Client: How does a nanobody grip a helical surface where greasy side chains sit right beside acidic ones? The target is S100 calcium binding protein, beta (neural), from Cichlidae, possibly just one domain.

Target sequence: MMTDLETSMATIIAVFQKYSEREGDKHKLKKGELKDLLHDELPDLMASVNDQAALDSLMESLDTDGDAECNFQEFMAFIATVTVCCHEFFKDEHE

Starting nanobody: QVQLQESGGGLVQPGGSLRLSCAASGLISIFNIMSWYRQAPGKERELVATTYRFLGLTQYADSVKGRFTISRDNAKNTVSLQMNSLKPEDTAVYYCNLRDFRGGLRYEYWGQGTQVTVSS

Modelled complex:
Amino acid sequence: MMTDLETSMATIIAVFQKYSEREGDKHKLKKGELKDLLHDELPDLMASVNDQAALDSLMESLDTDGDAECNFQEFMAFIATVTVCCHEFFKDEHE
Amino acid sequence: QVQLQESGGGLVQPGGSLRLSCAASGLISIFNIMSWYRQAPGKERELVATTYRFLGLTQYADSVKGRFTISRDNAKNTVSLQMNSLKPEDTAVYYCNLRDFRGGLRYEYWGQGTQVTVSS
């Protein structure tokens, strides 16, 4: 039986794979697949990124090697960054 | 290489207003948190107000709620603190703080501080 943390990790992998399997290299997200993932899976993030310059900056941060694709390691770095940033809010509330 | 520059401090009478500004130079991510802290002589530095770009939220210390307003200009990477109805208890050095997040890591930067003095 999986713990909550193990389940969460498996879900992250499953979400990435759900979009990366659509076309081409099934282990990388193309720009369109990444945009779909962000829109469908992180709607609150997309709502807070409410102008084109912010959206462009976000998309650039996920394509660190400039090949217009996002591998799983880049995706995990992004997830870590978002999570660490959100954790600051909880820390500030409990201080 | 990120640097923070505060401005707008000064001397004001009780009941007066001041607007502090802080500009960040250098590259910062959209995952940033900008805050104002203050420190009066002999006291610990305390959080005054925070804006979370990613979350679209702001928070205030209870002692300043309804009197202070934090706002940001994302195009200029600038945060401002509008301070109204100032009291002698608000006298302190005010510091701008930036928490920036890249590659799963946290980077923190402080400004040099700007003096606010509220005296009758």

Consultant: It has to cover nonpolar surface without burying charges unpartnered. The structures and binding verdicts here are all computed, not measured. Numbering is sequential along each chain, not by an antibody scheme. Mutated residues are always the binder's, and the residues they contact are the target's.

Client: The first trial makes Thr50 to Ile, Tyr52 to Asn, Phe54 to Ile and Gly104 to Arg. What changes?

Consultant: In CDR2, Thr50 grazes Asp92, Tyr52 rests on Phe89 and hydrogen-bonds to Asp92, and Phe54 covers Leu45, Val82, Cys85 and Cys86. In CDR3, the Gly104 backbone bonds to Thr81. The variant is a far poorer predicted binder. It has no reliable pose, so no single mutation can be blamed.

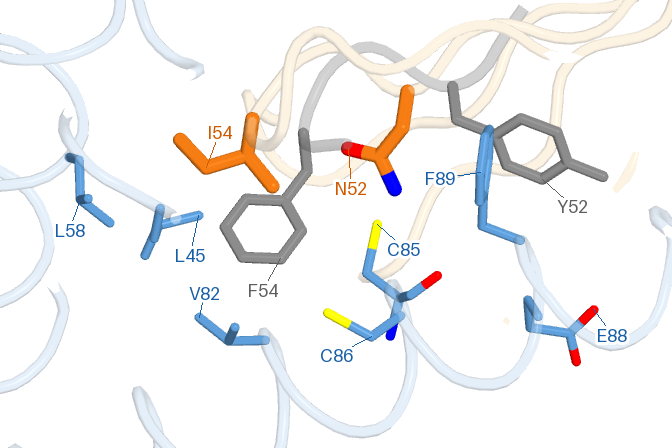
Phe54 to Ile and Tyr52 to Asn near Leu45 and Phe89, with old side chains gray, new ones orange and target residues blue. Throughout, dashed lines are the polar contacts of just the one model drawn; the discussion ignores those that don't recur across predictions.

Client: What about Ile30 to Phe, Phe54 to Pro, Leu57 to Glu and Gly103 to Leu?

Consultant: Ile30, in CDR1, touches Leu58, Phe54 covers its nonpolar patch, Leu57 meets Phe89, and the Gly103 backbone bonds to Thr81. This design is predicted to bind more weakly. Pro54 keeps Leu45 but drops Val82 and both cysteines, while the other three keep their partners. Thinner nonpolar coverage may contribute.

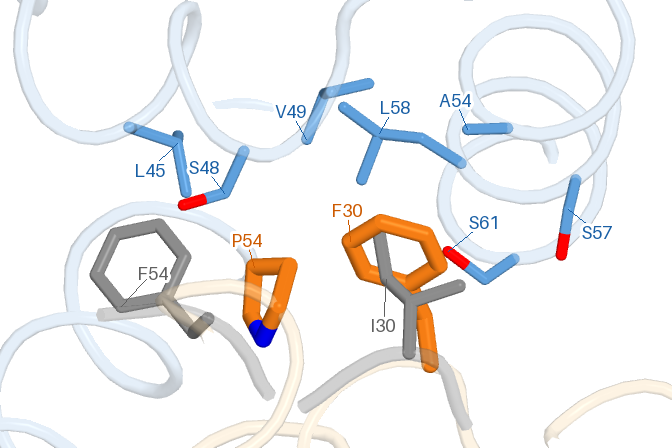
Phe54 to Pro and Ile30 to Phe near Leu45 and Leu58.

Client: And Phe31 to Pro with Phe101 to Trp?

Consultant: Phe31 nestles among Leu58, Phe78, Thr81, Val82 and Cys85, and Phe101 lies on Val84, Cys85 and Glu88. By the model, binding is much less likely. No dependable pose emerges. Proline may leave the pocket unfilled, or tryptophan may crowd the helix.

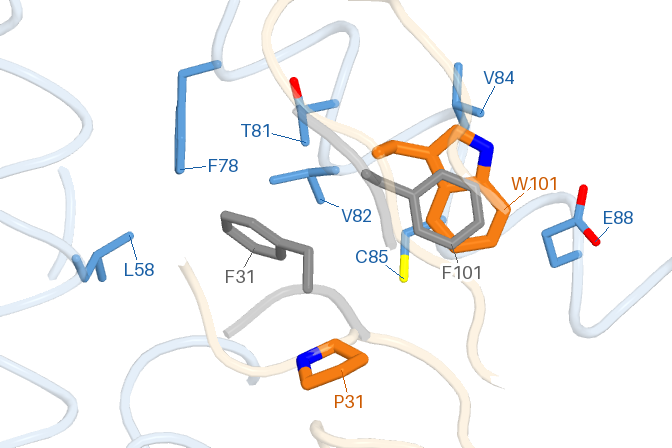
Phe31 to Pro and Phe101 to Trp near Phe78 and Val84, overlaid on the earlier pose.

Client: How about Tyr52 to Thr, Phe54 to Trp, Gln59 to Ile and Phe101 to His?

Consultant: Tyr52 and Gln59 flank Phe89, while both phenylalanines touch Cys85. The result is a much poorer predicted binder. Its placement is uncertain, perhaps because three aromatic contacts are reshaped at once.

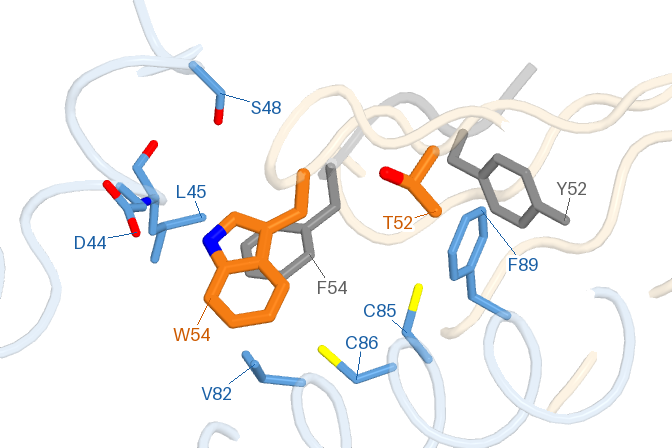
Phe54 to Trp and Tyr52 to Thr near Leu45, Cys86 and Phe89.

Client: Take Arg53 to Lys, Phe54 to Val, Arg99 to Asn and Gly104 to Asn.

Consultant: Arg53 brushes Ser48 and Ala54, Phe54 covers Leu45, Arg99 forms salt bridges with Glu88 and Asp92, and Gly104 bonds to Thr81. Predicted binding is far weaker. There is no trustworthy pose, but neutral asparagine cannot replace those salt bridges, a plausible cost.

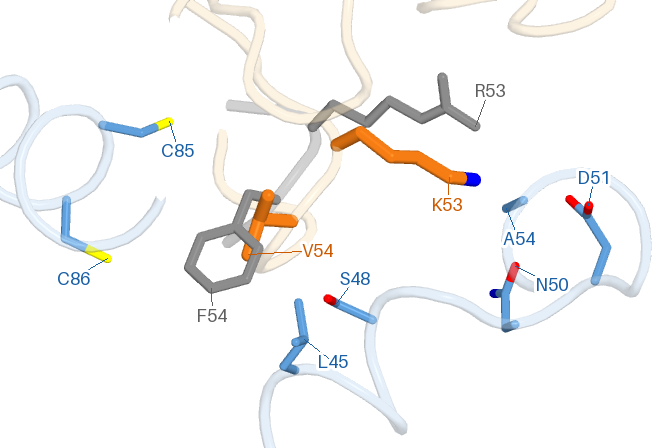
Phe54 to Val and Arg53 to Lys near Leu45 and Ser48, overlaid on the earlier pose.

Client: What of Phe31 to Gln, Gln59 to Lys, Arg102 to Tyr and Gly104 to Val?

Consultant: Phe31 fills the pocket by Phe78, Gln59 touches Phe89, Arg102 skims Thr81, and Gly104 bonds to it. This one is much less likely to bind, by the model. It finds no settled position. A polar amide in that greasy pocket is one suspect.

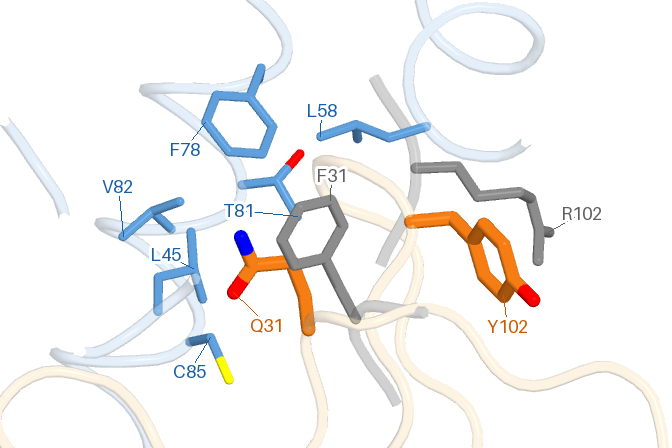
Phe31 to Gln and Arg102 to Tyr near Phe78, Thr81 and Val82.

Client: And Leu57 to Glu, Arg99 to Asn and Gly103 to Arg?

Consultant: The old residues engage Phe89, the Glu88 and Asp92 pair, and Thr81, respectively. The variant is predicted to bind far more weakly. The pose is unresolved, though removing a positive charge and adding a negative one near these acids is probably unhelpful.

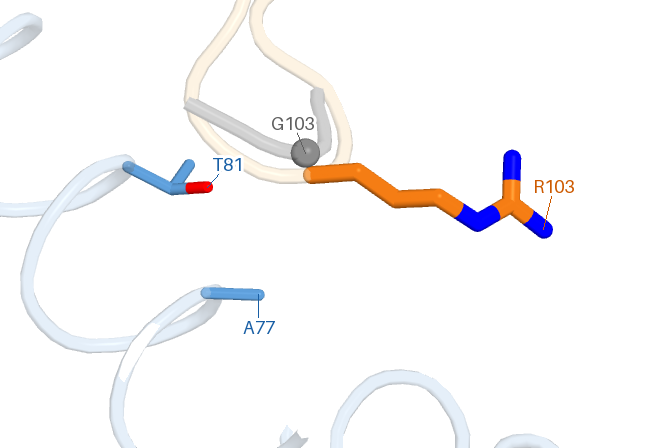
Gly103 to Arg near Ala77 and Thr81.

Client: What happens with Tyr52 to Leu and Phe54 to Ile?

Consultant: Tyr52 contacts Phe89 and Asp92, and Phe54 spans Leu45, Val82 and the two cysteines. The pair gives a better predicted binder and becomes the baseline. Leu52 keeps Phe89 and Ile54 keeps Leu45. The binder's Ile33 and Thr50 now reach Phe89, and its framework Leu47 meets Asp92. Smaller nonpolar side chains may let the nanobody settle differently. Ile54 also appeared in the first trial, so context matters.

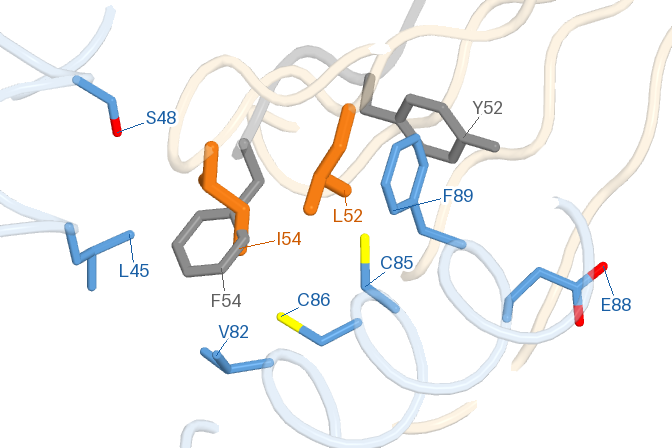
Phe54 to Ile and Tyr52 to Leu near Leu45, Cys85 and Phe89.

Client: From there, Leu52 to Asn, Ile54 to Phe and Gly104 to Ala?

Consultant: Leu52 leans on Phe89, Ile54 on Leu45, and Gly104 bonds to Thr81. The model makes binding much less likely. Asn52 still meets Phe89, but Phe54 shifts to Met46, Val49 and Leu58, and Ala104 has no lasting contact. The binder's Thr50 and Arg53 lose hydrogen bonds to Asp92 and Ser48, suggesting that CDR2 sits less well.

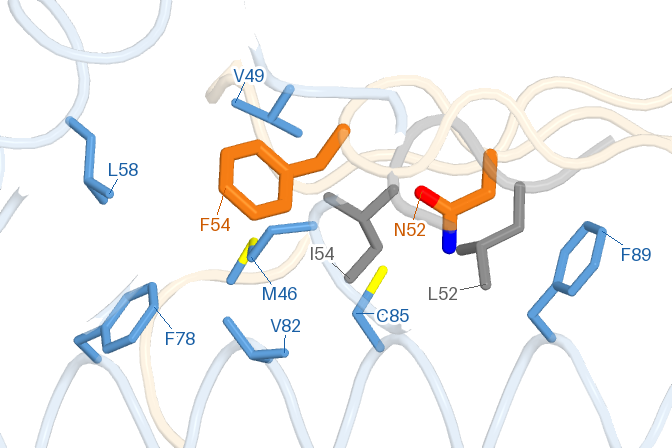
Ile54 to Phe and Leu52 to Asn near Met46, Val49 and Phe89.

Client: Consider Asn32 to Ile, Leu52 to Tyr, Arg99 to His and Gly104 to Thr.

Consultant: Asn32 grazes Cys85, Leu52 touches Phe89, Arg99 pairs with both acids, and Gly104 bonds to Thr81. This is a far poorer predicted binder. No credible pose results. Histidine, short and mostly neutral, probably cannot stand in for arginine.

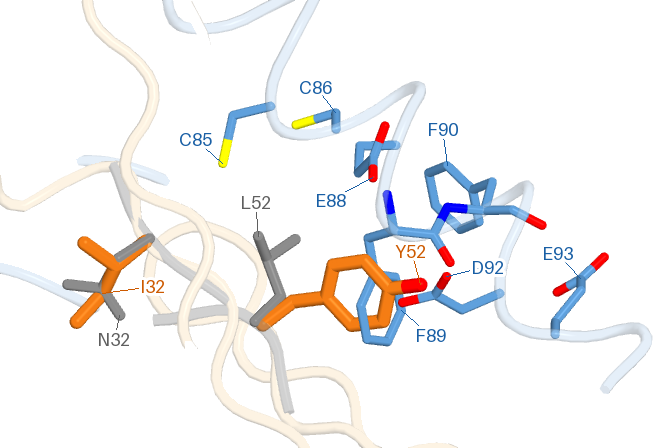
Leu52 to Tyr and Asn32 to Ile near Cys85 and Phe89, overlaid on the earlier pose.

Client: What about Ile30 to Leu, Thr58 to Gln and Gly103 to Gln?

Consultant: Ile30 touches Ala54 and Leu58, Thr58 skims Phe89, and Gly103 bonds to Thr81. Predicted binding is essentially unchanged, and the baseline stays. Leu30 keeps both partners and Gln58 remains marginal. Gln103 gives up its backbone bond and the binder's Thr50 loses its bond to Asp92, so neither seems indispensable.

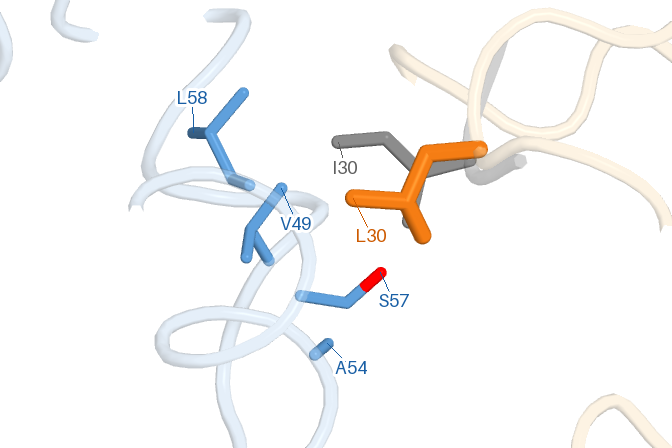
Ile30 to Leu near Ala54 and Leu58.

Client: And Phe31 to His with Arg99 to Lys?

Consultant: Phe31 occupies its pocket, and Arg99 bridges Glu88 and Asp92. The design is predicted to bind much more weakly. His31 keeps most partners but loses Leu58, while Lys99 touches Glu88 without either salt bridge. Arginine's broad, forked tip may matter beyond its charge, though the more polar ring could also be responsible.

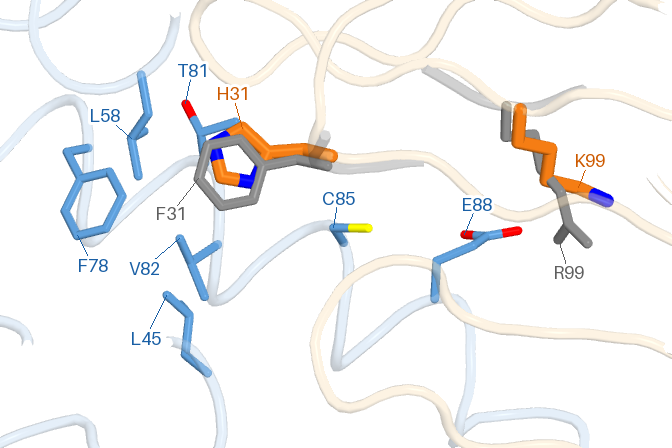
Phe31 to His and Arg99 to Lys near Phe78, Val82 and Glu88.

Client: How do Phe31 to Asn, Leu57 to Lys, Gln59 to Lys and Phe101 to Leu fare?

Consultant: Phe31 reaches Leu58 and Phe78, Leu57 touches Phe89 and Phe90, Gln59 meets Phe89 and Glu93, and Phe101 spans Val84 to Glu88. They yield a poorer predicted binder. Asn31 loses Leu58 and Phe78, Lys57 loses Phe90, and Leu101 loses Glu88. Lys59 gains hydrogen bonds to the Phe89 and Phe90 backbone, apparently too little compensation.

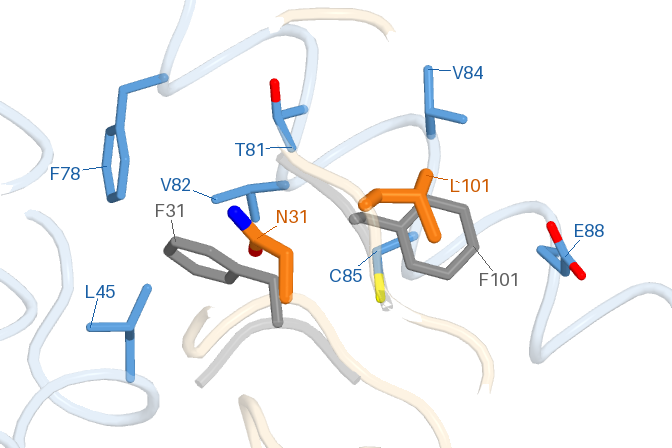
Phe31 to Asn and Phe101 to Leu near Phe78, Val84 and Cys85.

Client: Take Arg53 to His and Leu57 to Asn.

Consultant: Arg53 now bonds to the Ser48 backbone and pairs with Asp51, while Leu57 touches Phe89 and Phe90. By the model, this variant is less likely to bind. His53 holds nothing steadily, Asn57 keeps only Phe89, and the binder's Leu55 loses Asp44 and Ser48. The arginine may help pin this end of CDR2.

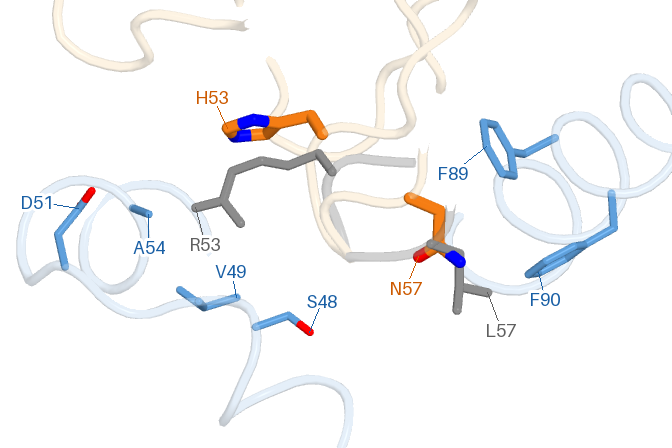
Leu57 to Asn and Arg53 to His near Ser48, Asp51 and Phe89.

Client: What of Ser29 to Gly, Leu55 to Ile and Arg99 to His?

Consultant: Ser29 brushes Ser57, Leu55 touches Asp44 and bonds to Ser48 through its backbone, and Arg99 holds the acid pair. Predicted binding is far weaker. No pose is convincing, and the missing arginine is again a suspect.

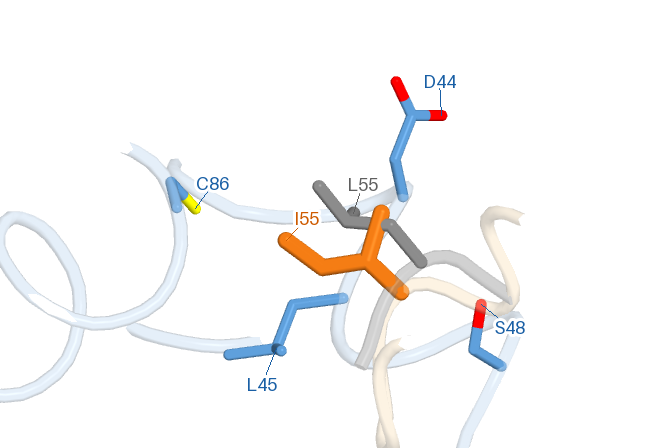
Leu55 to Ile near Asp44, Leu45 and Ser48.

Client: And Phe31 to Tyr, Ile33 to Val, Leu55 to Pro and Gly103 to Thr?

Consultant: Phe31 sits in its pocket, Ile33 lies against Glu88 and Phe89, Leu55 meets Asp44 and Ser48, and Gly103 bonds to Thr81. The model rates this much less likely to bind. Tyr31 loses Leu58 and Cys85, Val33 and Thr103 make only glancing contact, and Pro55 moves to Leu45 and Cys86. All three loops change contacts, so the cost may be shared.

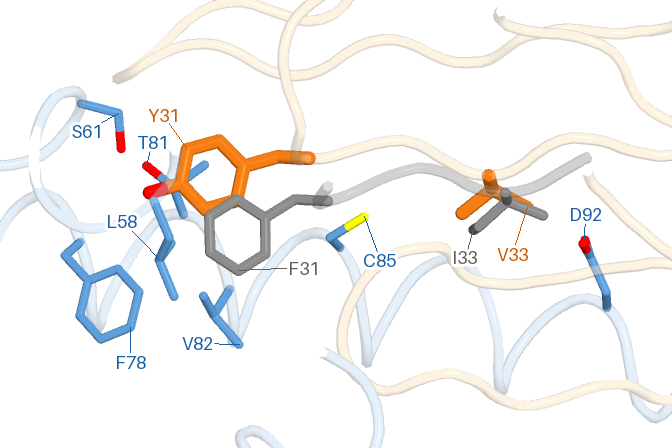
Phe31 to Tyr and Ile33 to Val near Phe78, Val82 and Cys85.

Client: How about Leu57 to Gly, Gly103 to Leu, Gly104 to Ala and Leu105 to Ile?

Consultant: Leu57 touches Phe89 and Phe90, both glycines bond to Thr81, and Leu105 has no regular partner. The variant is predicted to bind more tightly and becomes the baseline. Ala104 keeps its bond and adds Ala80, while Gly57, Leu103 and Ile105 touch little or nothing. Replacing glycines may stiffen CDR3, but Leu103 and Ala104 each appeared in poorer designs, so the contacts give no full explanation.

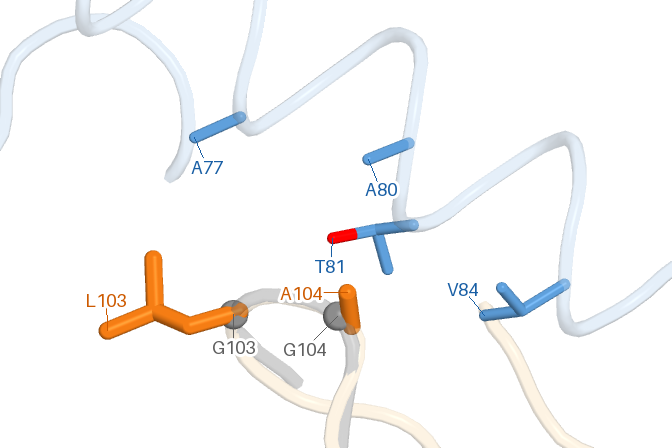
Gly104 to Ala and Gly103 to Leu near Ala77, Ala80 and Thr81.

Client: What about Leu55 to Phe, Thr58 to Ile and Arg106 to Lys?

Consultant: Leu55 contacts Asp44, Leu45 and Ser48, Thr58 grazes Phe89, and Arg106 lies on Glu88 and forms a salt bridge with it. This is a better predicted binder, and it takes over as the baseline. Phe55 keeps those partners and adds Cys86, Ile58 stays marginal, and Lys106 retains the bridge. The binder's Arg53 regains its pairing with Asp51. The larger ring plausibly covers more nonpolar surface, though it is not tested alone.

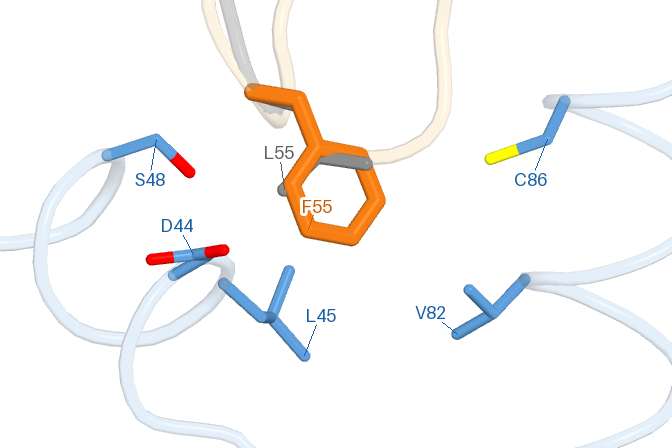
Leu55 to Phe near Asp44, Leu45 and Cys86.

Client: And Ile33 to Leu, Phe55 to Ile and Gly57 to Lys?

Consultant: Ile33 touches Glu88 and Phe89, Phe55 spans Asp44, Leu45, Ser48 and Cys86, and Gly57 skims Phe89. Binding is predicted to be weaker. Leu33 keeps its partners and Lys57 rests on Phe89, but Ile55 retains only Asp44, and the binder's Arg53 loses Asp51. That fits a useful role for the ring at 55.

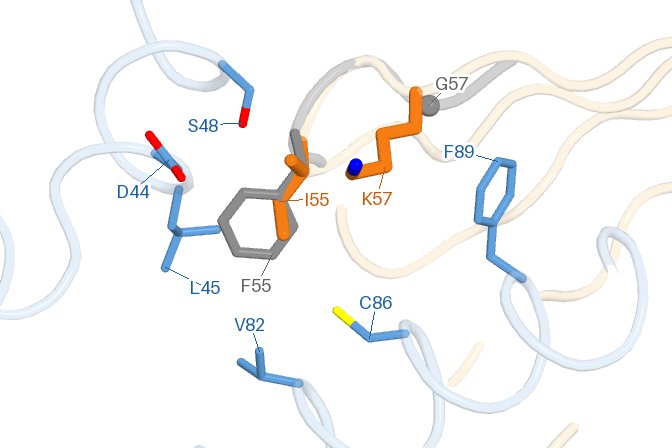
Phe55 to Ile and Gly57 to Lys near Asp44, Leu45 and Phe89.

Client: Which design is best overall?

Consultant: The one carrying Leu52, Ile54, Phe55, Gly57, Ile58, Leu103, Ala104, Ile105 and Lys106. It is a far better predicted binder than the start, with a confidently modelled interface.

Final sequence: QVQLQESGGGLVQPGGSLRLSCAASGLISIFNIMSWYRQAPGKERELVATTLRIFGGIQYADSVKGRFTISRDNAKNTVSLQMNSLKPEDTAVYYCNLRDFRLAIKYEYWGQGTQVTVSS

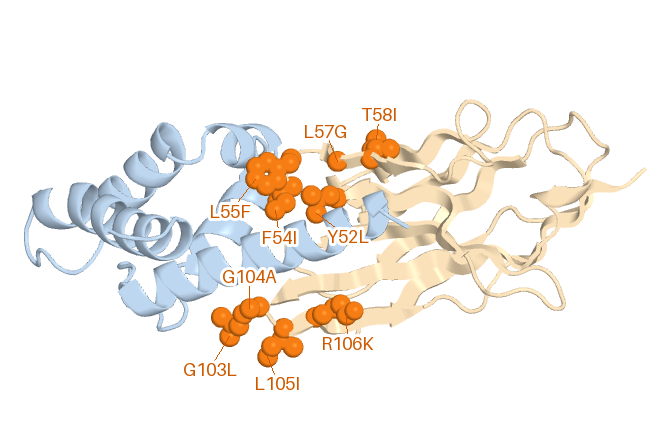
The final complex, target pale blue and binder pale orange, with side chains that differ from the start as orange spheres.

Client: So what does this target want?

Consultant: The predictions favor a nonpolar center with positive charges around it. On the binder, that means Phe31 against the target's Phe78 and Val82, Phe101 on Val84 and Cys85, and Phe55 by Leu45 and Cys86. Aliphatic side chains suit 33 and 52, against Phe89, and 54, against Leu45. Arg99 pairs with Glu88 and Asp92, Arg53 with Asp51, and Lys106 with Glu88, while a small residue at 104 keeps a backbone bond to Thr81.

The predictions discourage replacing Phe31 or Arg99, even conservatively, and putting polar side chains at 52 or bulky ones at 104. Since every trial combines mutations, these preferences remain inferences.